# Reading a nanobody interface with a Thiomonas sporulation related domain protein

The starting design is a nanobody that rests its CDR1 and CDR3 loops against a sporulation related domain protein from Thiomonas.

Target: MAEPKALGHRRVRLARTCEQVGWYVQVGAFAEDVRFERLRSRLARDGFETCKAPQTPQNLRLLLVGAYPTRERADQARMRLEKLLGSASYLRHLPTSKHAP

Starting nanobody: QVQLVESGGGLVQPGGSLRLSCAASGFTSDILVMAWFRQAPGKEREGVSWLRTYNGKTTYVDSVKDRFTISRHNANNTVYLQMNMLKPEDTAIYYCAARIGDGTRLDEDFFAYWGQGTQVTVSS

Here is the predicted structure of the unmutated complex.
């Protein structure tokens, strides 16, 4: 696998954990790092802010887009992402409610 | 198939003007930012101007402020760069770029769609 010259450094932002409080769009759940990174990098190039969910089901990495300040803003992004990706996406609020899974 | 096509480049004397156009086609999602970048010989590509389509907000790099104006045709995804008071240091290949994401970062790494570029040469 060839590395790009000068800009091929594997740096921060490849798998940052979501830290901001707010609404997010979950766009994928991946067991494999390669699939997670492929979608993450595509969405970053398209100008979306991405991060990895801080707590996940066993052996899965959840890719989130956000944070958004309101549920309405997140839902607008969700619809755009569904159109772009051709697959369902879901709203999440972080931190997760202690009464919800 | 997504395409961005630039036009309007050419040779012009210092102090002259050119108007670049960028026509975007094939997008199935709304474009949220359209931008111009340029690359001068021997230099890294740099951002020049950005237009946020939702609210019409424009941003310029300091070196072109008050000389260049980015604008958009209301009826389509065509963006223009009016370049006035051109200087030899404005000589570069000018690239149109677009994106559909709503993030705040504006450097070239956050634009997925690029034109082939159009040459602008400012010389006596």
């Amino acid at each position: 696998m060839a590395e790009p010259k000068a800009l091929g450094h594997r740096r921060v932002r490849l798998a940052r954990t979501c830290e901001q409080v707010g609404w997010y769009v979950q766009v994928g759940a991946f067991a494999e790092d390669v699939r997670f990174e492929r979608l993450r990098s595509r969405l970053a190039r398209d100008g979306f802010e991405t991060c990895k969910a801080p707590q996940t089901p066993q052996n899965l990495r959840l890719l989130l887009v956000g944070a958004y300040p309101t549920r309405e803003r997140a839902d607008q992004a969700r619809m755009r992402l569904e159109k772009l990706l051709g697959s369902a996406s879901y709203l999440r609020h972080l931190p997760t409610s202690k009464h919800a899974p | 198939q997504v395409q961005l096509v630039e036009s309007g480049g050419g040779l012009v004397q210092p102090g002259g003007s050119l108007r670049l156009s960028c026509a975007a086609s094939g997008f199935t999602s709304d474009i949220l930012v359209m931008a111009w970048f340029r690359q001068a010989p021997g230099k890294e590509r740099e951002g020049v101007s950005w237009l946020r389509t939702y609210n019409g907000k424009t941003t310029y790099v300091d070196s072109v402020k008050d000389r260049f104006t980015i604008s958009r045709h209301n009826a389509n995804n065509t963006v223009y760069l009016q370049m006035n008071m051109l200087k030899p240091e404005d000589t570069a290949i000018y690239y149109c770029a677009a994106r559909i994401g709503d993030g705040t970062r504006l450097d070239e790494d956050f634009f997925a769609y690029w034109g082939q570029g159009t040459q602008v040469t400012v010389s006596s």

Numbering runs sequentially along each chain, without an antibody scheme. CDR3 forms backbone-to-backbone hydrogen bonds with target R45, D46 and G47, where a helix gives way to a loop, and also reaches target Y68 and L84. CDR1 meets the target's helical residues R80 and K83.

All structures and outcomes here are computed predictions, with no affinity measured. Each step alters the parent sequence, the best nanobody so far.

## 1. Positions 101, 109 and 113

The swaps are G to S at position 101, D to F at position 109 and Y to H at position 113. G101 pairs with the backbone of target D46, Y113 grazes that residue, and D109 brushes target A44 and R45. The variant scores far below the parent sequence and cannot be placed reliably. Serine may disturb the backbone pairing, but no swap is isolated.

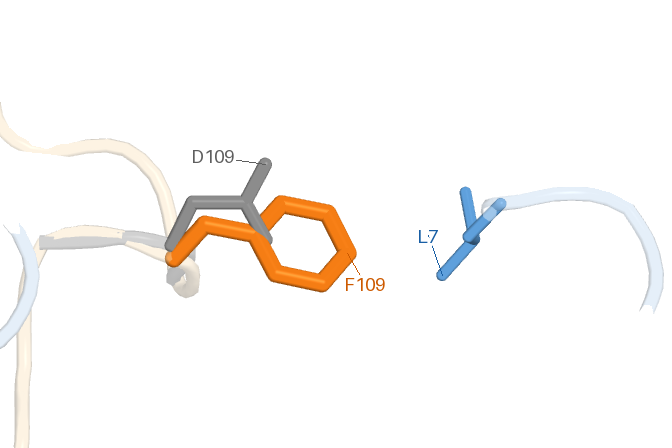
D to F at position 109, overlaid on the parent pose, with the old side chain gray, the new one orange and target L7 blue. In every panel, a dashed line is a polar contact in that particular model; the discussion ignores those that don't recur across predictions.

## 2. Position 102

D102 lies against target Y68 and hydrogen-bonds to it. Swapping D to N at position 102 is predicted to be deleterious, and the pose becomes uncertain. Asparagine has nearly the same shape, which suggests the negative charge matters.

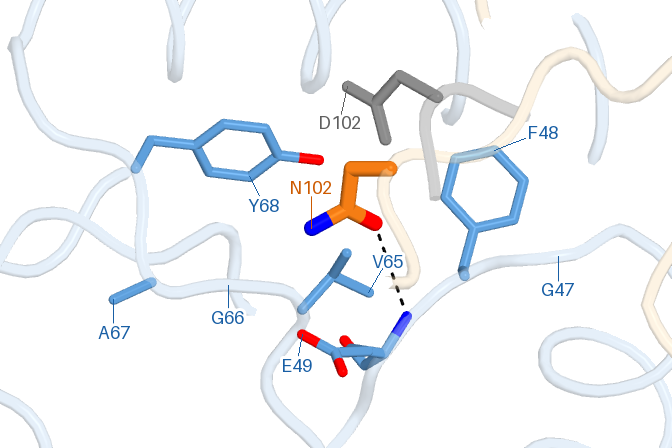
D to N at position 102, with target G47, F48, E49 and Y68.

## 3. Positions 102, 105 and 111

This step combines D to F at position 102, R to L at position 105 and F to I at position 111. D102 engages target Y68, R105 sits near the like-charged target R13, and F111 pairs with the backbone of target R45. The set is predicted to diminish binding, leaving no dependable pose. Losing the aspartate could be enough to explain this.

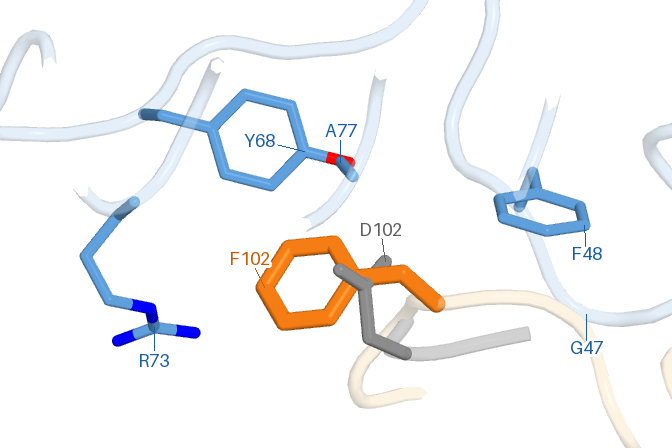
D to F at position 102, overlaid on the parent pose, with target F48, Y68 and R73.

## 4. Position 103

G103 shares a backbone hydrogen bond with target G47. With G to P at position 103, the design scores far below the parent sequence, and its placement is unclear. Proline lacks an amide hydrogen and restricts the backbone, either of which could spoil the pairing.

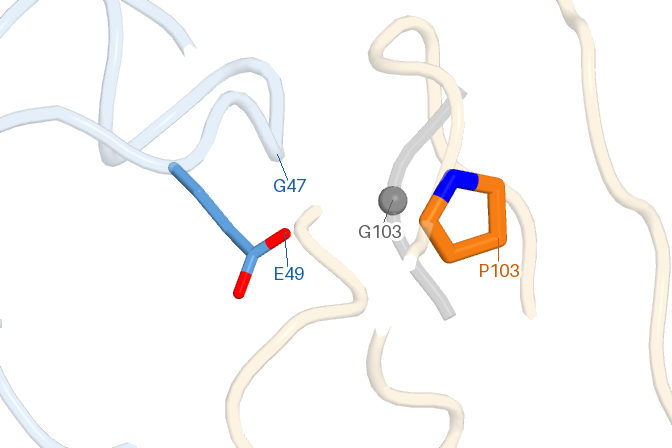
G to P at position 103, with target G47 and E49.

## 5. Positions 28, 105 and 111

Here T to D at position 28 joins R to E at position 105 and F to Y at position 111. T28 and F111 have backbone hydrogen bonds with target K83 and R45, respectively, and R105 neighbors target R13. The combination is predicted to be deleterious. The new charges look complementary to the target, but without a trustworthy pose the loss goes unexplained.

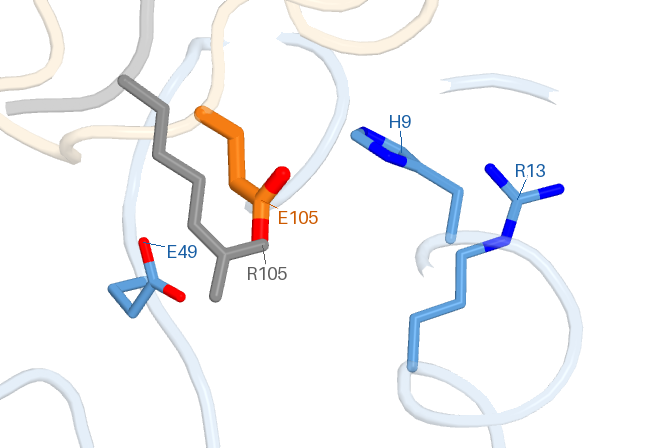
R to E at position 105, with target H9, R13 and E49.

## 6. Position 102

Swapping D to T at position 102 replaces the partner of target Y68 with a small, neutral, branched residue. It scores below the parent sequence and finds no convincing pose. As with asparagine, hydrogen-bonding ability seems a poor substitute for the carboxylate.

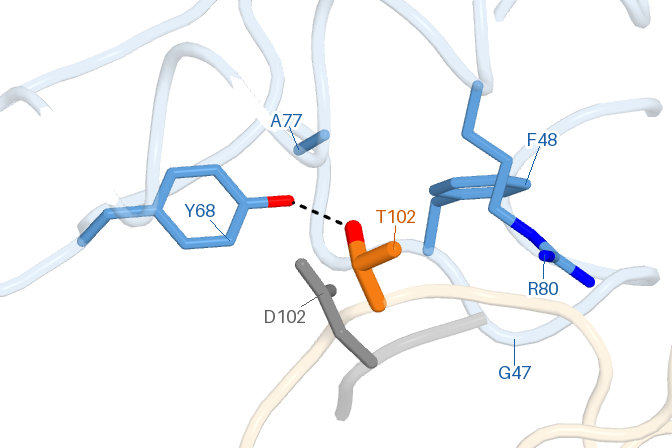
D to T at position 102, with target F48, Y68 and R80.

## 7. Position 28

T28 has a backbone hydrogen bond with target K83. Changing T to E at position 28 is predicted to be neutral, so the parent sequence stays. The bond persists, apparently indifferent to this swap. Binder R105 is no longer close to target R13, with no evident gain.

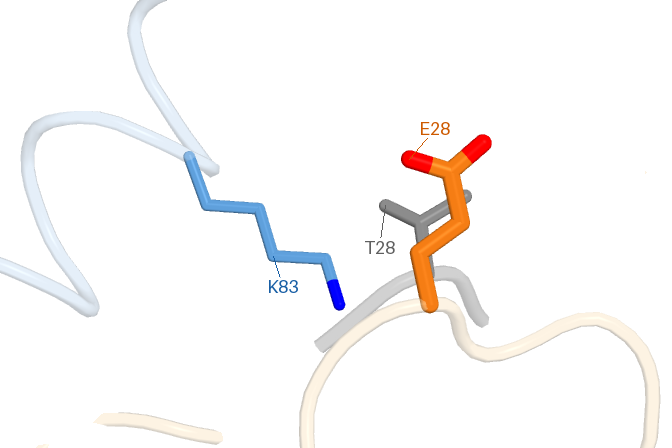
T to E at position 28, with target K83.

## 8. Position 32

L32 rests against target R80. The swap of L to M at position 32 is predicted to be beneficial and enters the parent sequence. M32 touches the same arginine, and its flexible, unbranched chain may fit more closely along it.

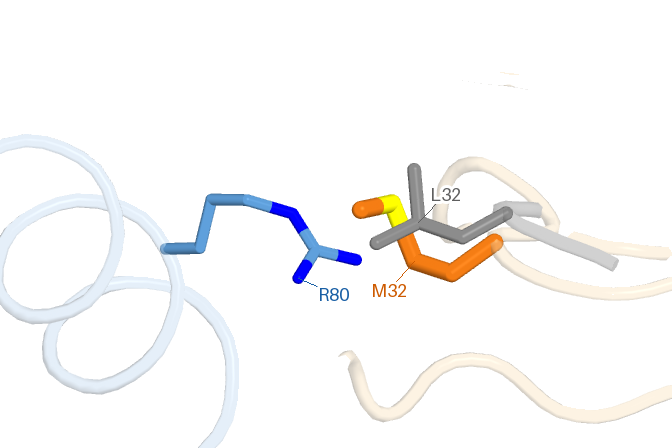
L to M at position 32, with target R80.

## 9. Positions 30, 109 and 113

The swaps are D to F at position 30, D to T at position 109 and Y to F at position 113. D30 has a backbone hydrogen bond with target R80, while D109 skims target A44 and R45, and Y113 target D46. The variant scores below the parent sequence. F30 keeps the bond and adds packing against target K83 and L84, T109 grazes target R45, and F113 has no lasting contact. The extra packing apparently fails to offset costs such as removing acids near a basic surface.

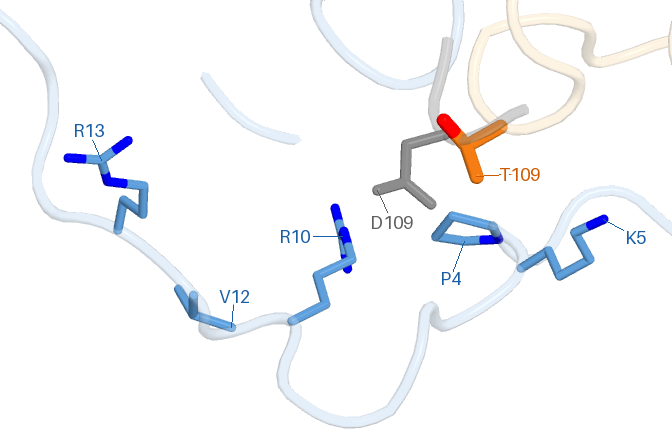
D to T at position 109, with target K5, R10 and R13.

## 10. Position 109

D109 only brushes target A44 and R45. Swapping D to W at position 109 is predicted to diminish binding sharply. W109 settles against target H9. Added bulk or lost charge near the target's basic N-terminal stretch may be responsible.

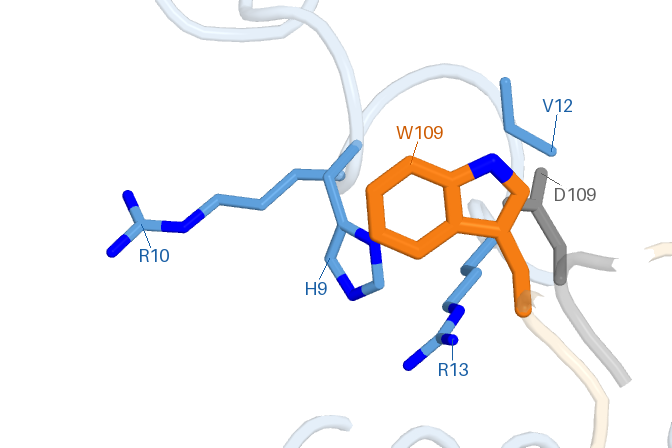
D to W at position 109, with target H9, R10, V12 and R13.

## 11. Positions 27, 32 and 100

This step makes F to W at position 27, M to Q at position 32 and I to L at position 100. F27 has no consistent contact, and M32 leans on target R80. I100 touches target D46 and L84, with backbone hydrogen bonds to target D46 and R80. The trio scores above the parent sequence and replaces it.

W27 now covers target K83 and L84, Q32 stays on target R80, and L100 trades target L84 for F48. Binder D30 gains packing against target R80 and a salt bridge with K83, while binder R99 reaches target D46. Fuller coverage plausibly helps, though no single swap can be credited.

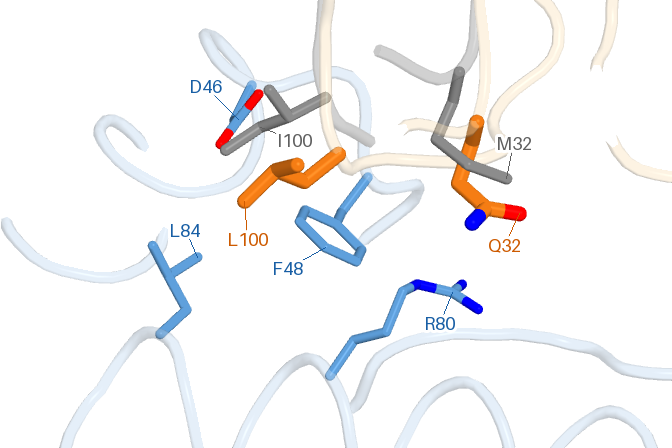
I to L at position 100 and M to Q at position 32, with target D46, F48, R80 and L84.

## 12. Positions 27, 103 and 105

Next come W to F at position 27, G to I at position 103 and R to G at position 105. W27 covers target K83 and L84, G103 pairs with target G47, and R105 grazes target E49. The set is predicted to be strongly deleterious, with no reliable pose. Beta-branched isoleucine might strain the loop, and the smaller ring might lose packing.

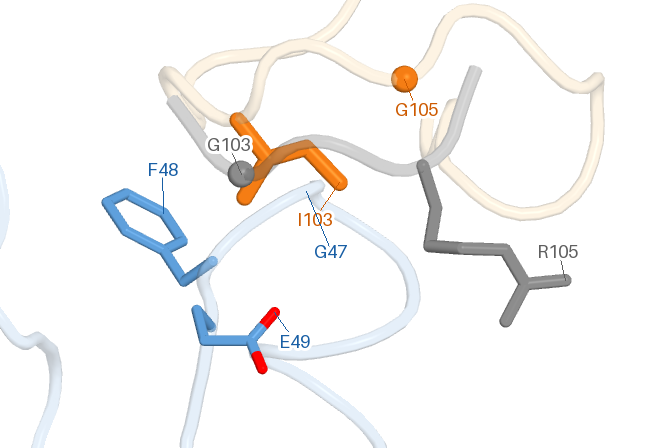
G to I at position 103 and R to G at position 105, with target G47, F48 and E49.

## 13. Positions 109, 110 and 111

The swaps are D to G at position 109, F to G at position 110 and F to I at position 111. D109 skims target K5 and R45, F110 skims target A44 through G47, and F111 pairs with the backbone of target R45. The design scores far below the parent sequence, and its position is unresolved. Adjacent glycines and lost aromatic rings could leave CDR3 too floppy.

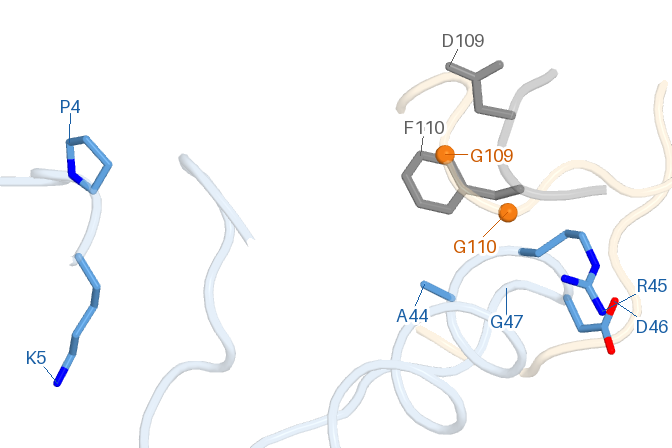
D to G at position 109 and F to G at position 110, with target K5 and A44 through G47.

## 14. Positions 103, 104 and 110

Here G to M at position 103 accompanies T to S at position 104 and F to Y at position 110. G103 pairs with target G47, T104 hydrogen-bonds to target E49, and F110 lightly meets target A44 through G47. Together the swaps are predicted to boost binding, and all carry forward.

M103 retains the backbone bond and lies against target G47 and E49. S104 has no stable contact, and Y110 remains peripheral. Unbranched methionine may add packing while allowing a backbone shape that proline and isoleucine disfavor, although it is not tested alone.

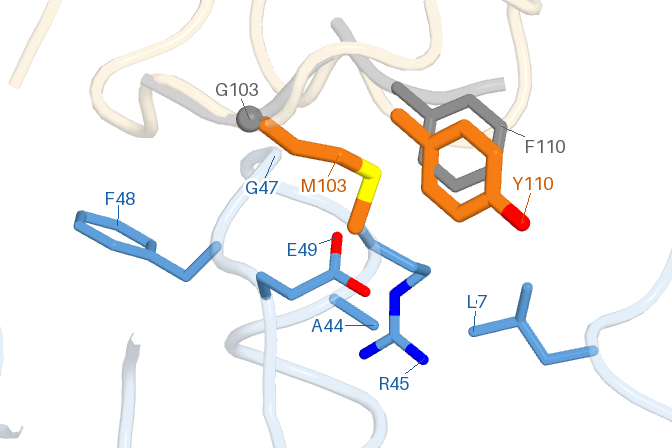
G to M at position 103 and F to Y at position 110, with target L7, R45, G47 and E49.

## 15. Positions 27, 32 and 100

This step tries W to E at position 27, Q to Y at position 32 and L to K at position 100. W27 contacts target K83 and L84, Q32 target R80, and L100 target D46 and F48. The result scores below the parent sequence. E27 disengages, Y32 merely grazes target R80, and binder D30 stops packing there, while K100 keeps leucine's packing partners. A looser CDR1 is a likely cause.

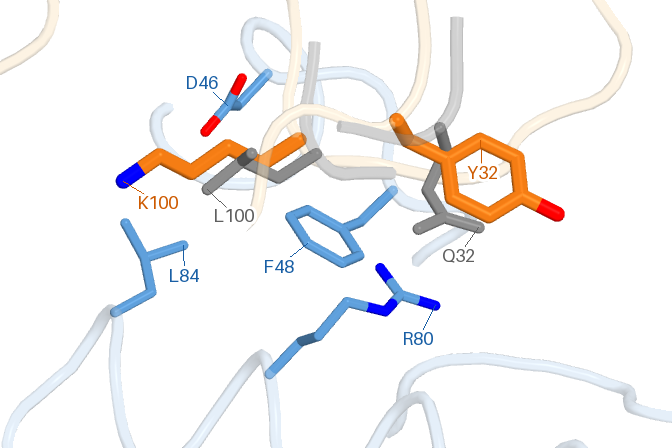
L to K at position 100 and Q to Y at position 32, with target D46, F48, R80 and L84.

## 16. Position 30

D30 touches target R80 and forms a salt bridge with target K83. Swapping D to E at position 30 scores level with the parent sequence and is not kept. E30 preserves both interactions and adds packing against target K83, so either acid seems to serve.

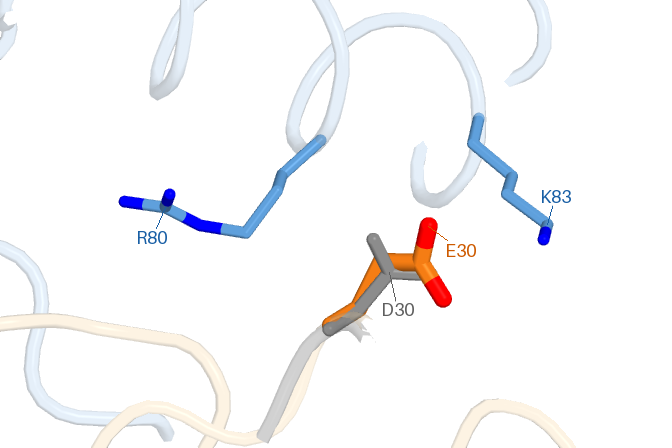
D to E at position 30, with target R80 and K83.

## 17. Position 27

W27 lies across target K83 and L84. Changing W to Q at position 27 is predicted to diminish binding. Q27 makes only glancing contact with target R80, K83 and L84, suggesting that this patch favors a broad nonpolar face.

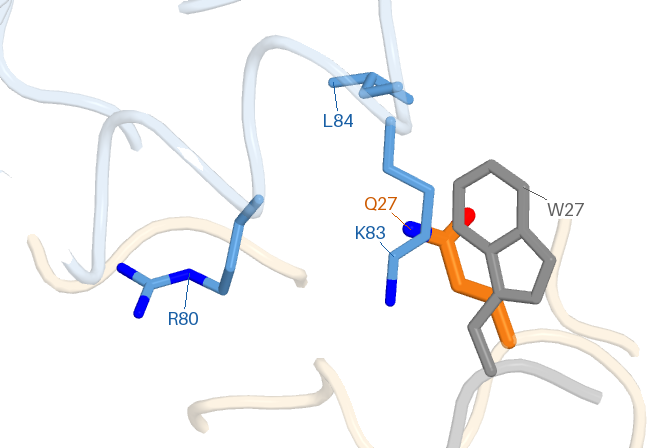
W to Q at position 27, with target R80, K83 and L84.

## 18. Position 107

D107 has no persistent contact with the target. The swap of D to E at position 107 is predicted to be neutral and is not retained. E107 is likewise unengaged, probably explaining the indifference.

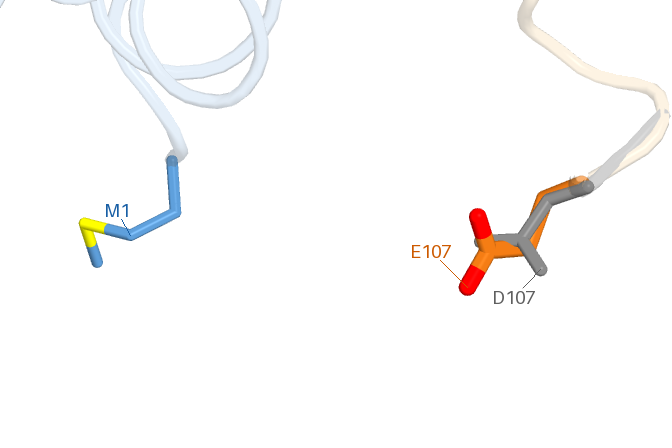
D to E at position 107, with target M1.

## What this target wants from a binder

The best design comes from step 14: QVQLVESGGGLVQPGGSLRLSCAASGWTSDIQVMAWFRQAPGKEREGVSWLRTYNGKTTYVDSVKDRFTISRHNANNTVYLQMNMLKPEDTAIYYCAARLGDMSRLDEDYFAYWGQGTQVTVSS

It carries W27, Q32, L100, M103, S104 and Y110, scores far above the start, and has a confidently predicted interface.

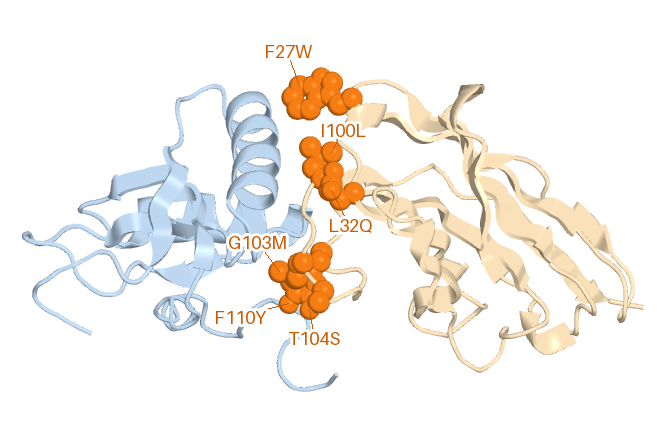
The final complex, with the target pale blue, the binder pale orange and side chains that differ from the start as orange spheres.

The predictions favor a CDR3 that pairs its backbone with target R45, D46 and G47 through binder positions 100 to 103, 111 and 112. Leucine at 100 reaches target F48, and methionine at 103 adds contact with target E49. Position 102 prefers aspartate, which in the final model hydrogen-bonds to target Y68 and forms salt bridges with target R73 and R80.

In CDR1, they favor tryptophan at 27 over target K83 and L84, an acid at 30 for target K83, and a flexible, unbranched side chain at 32 along target R80.

They disfavor neutral replacements at 102, proline at 103, smaller polar residues at 27 and tryptophan at 109. Combined swaps also caution, less directly, against isoleucine at 103 and glycines at 109 and 110.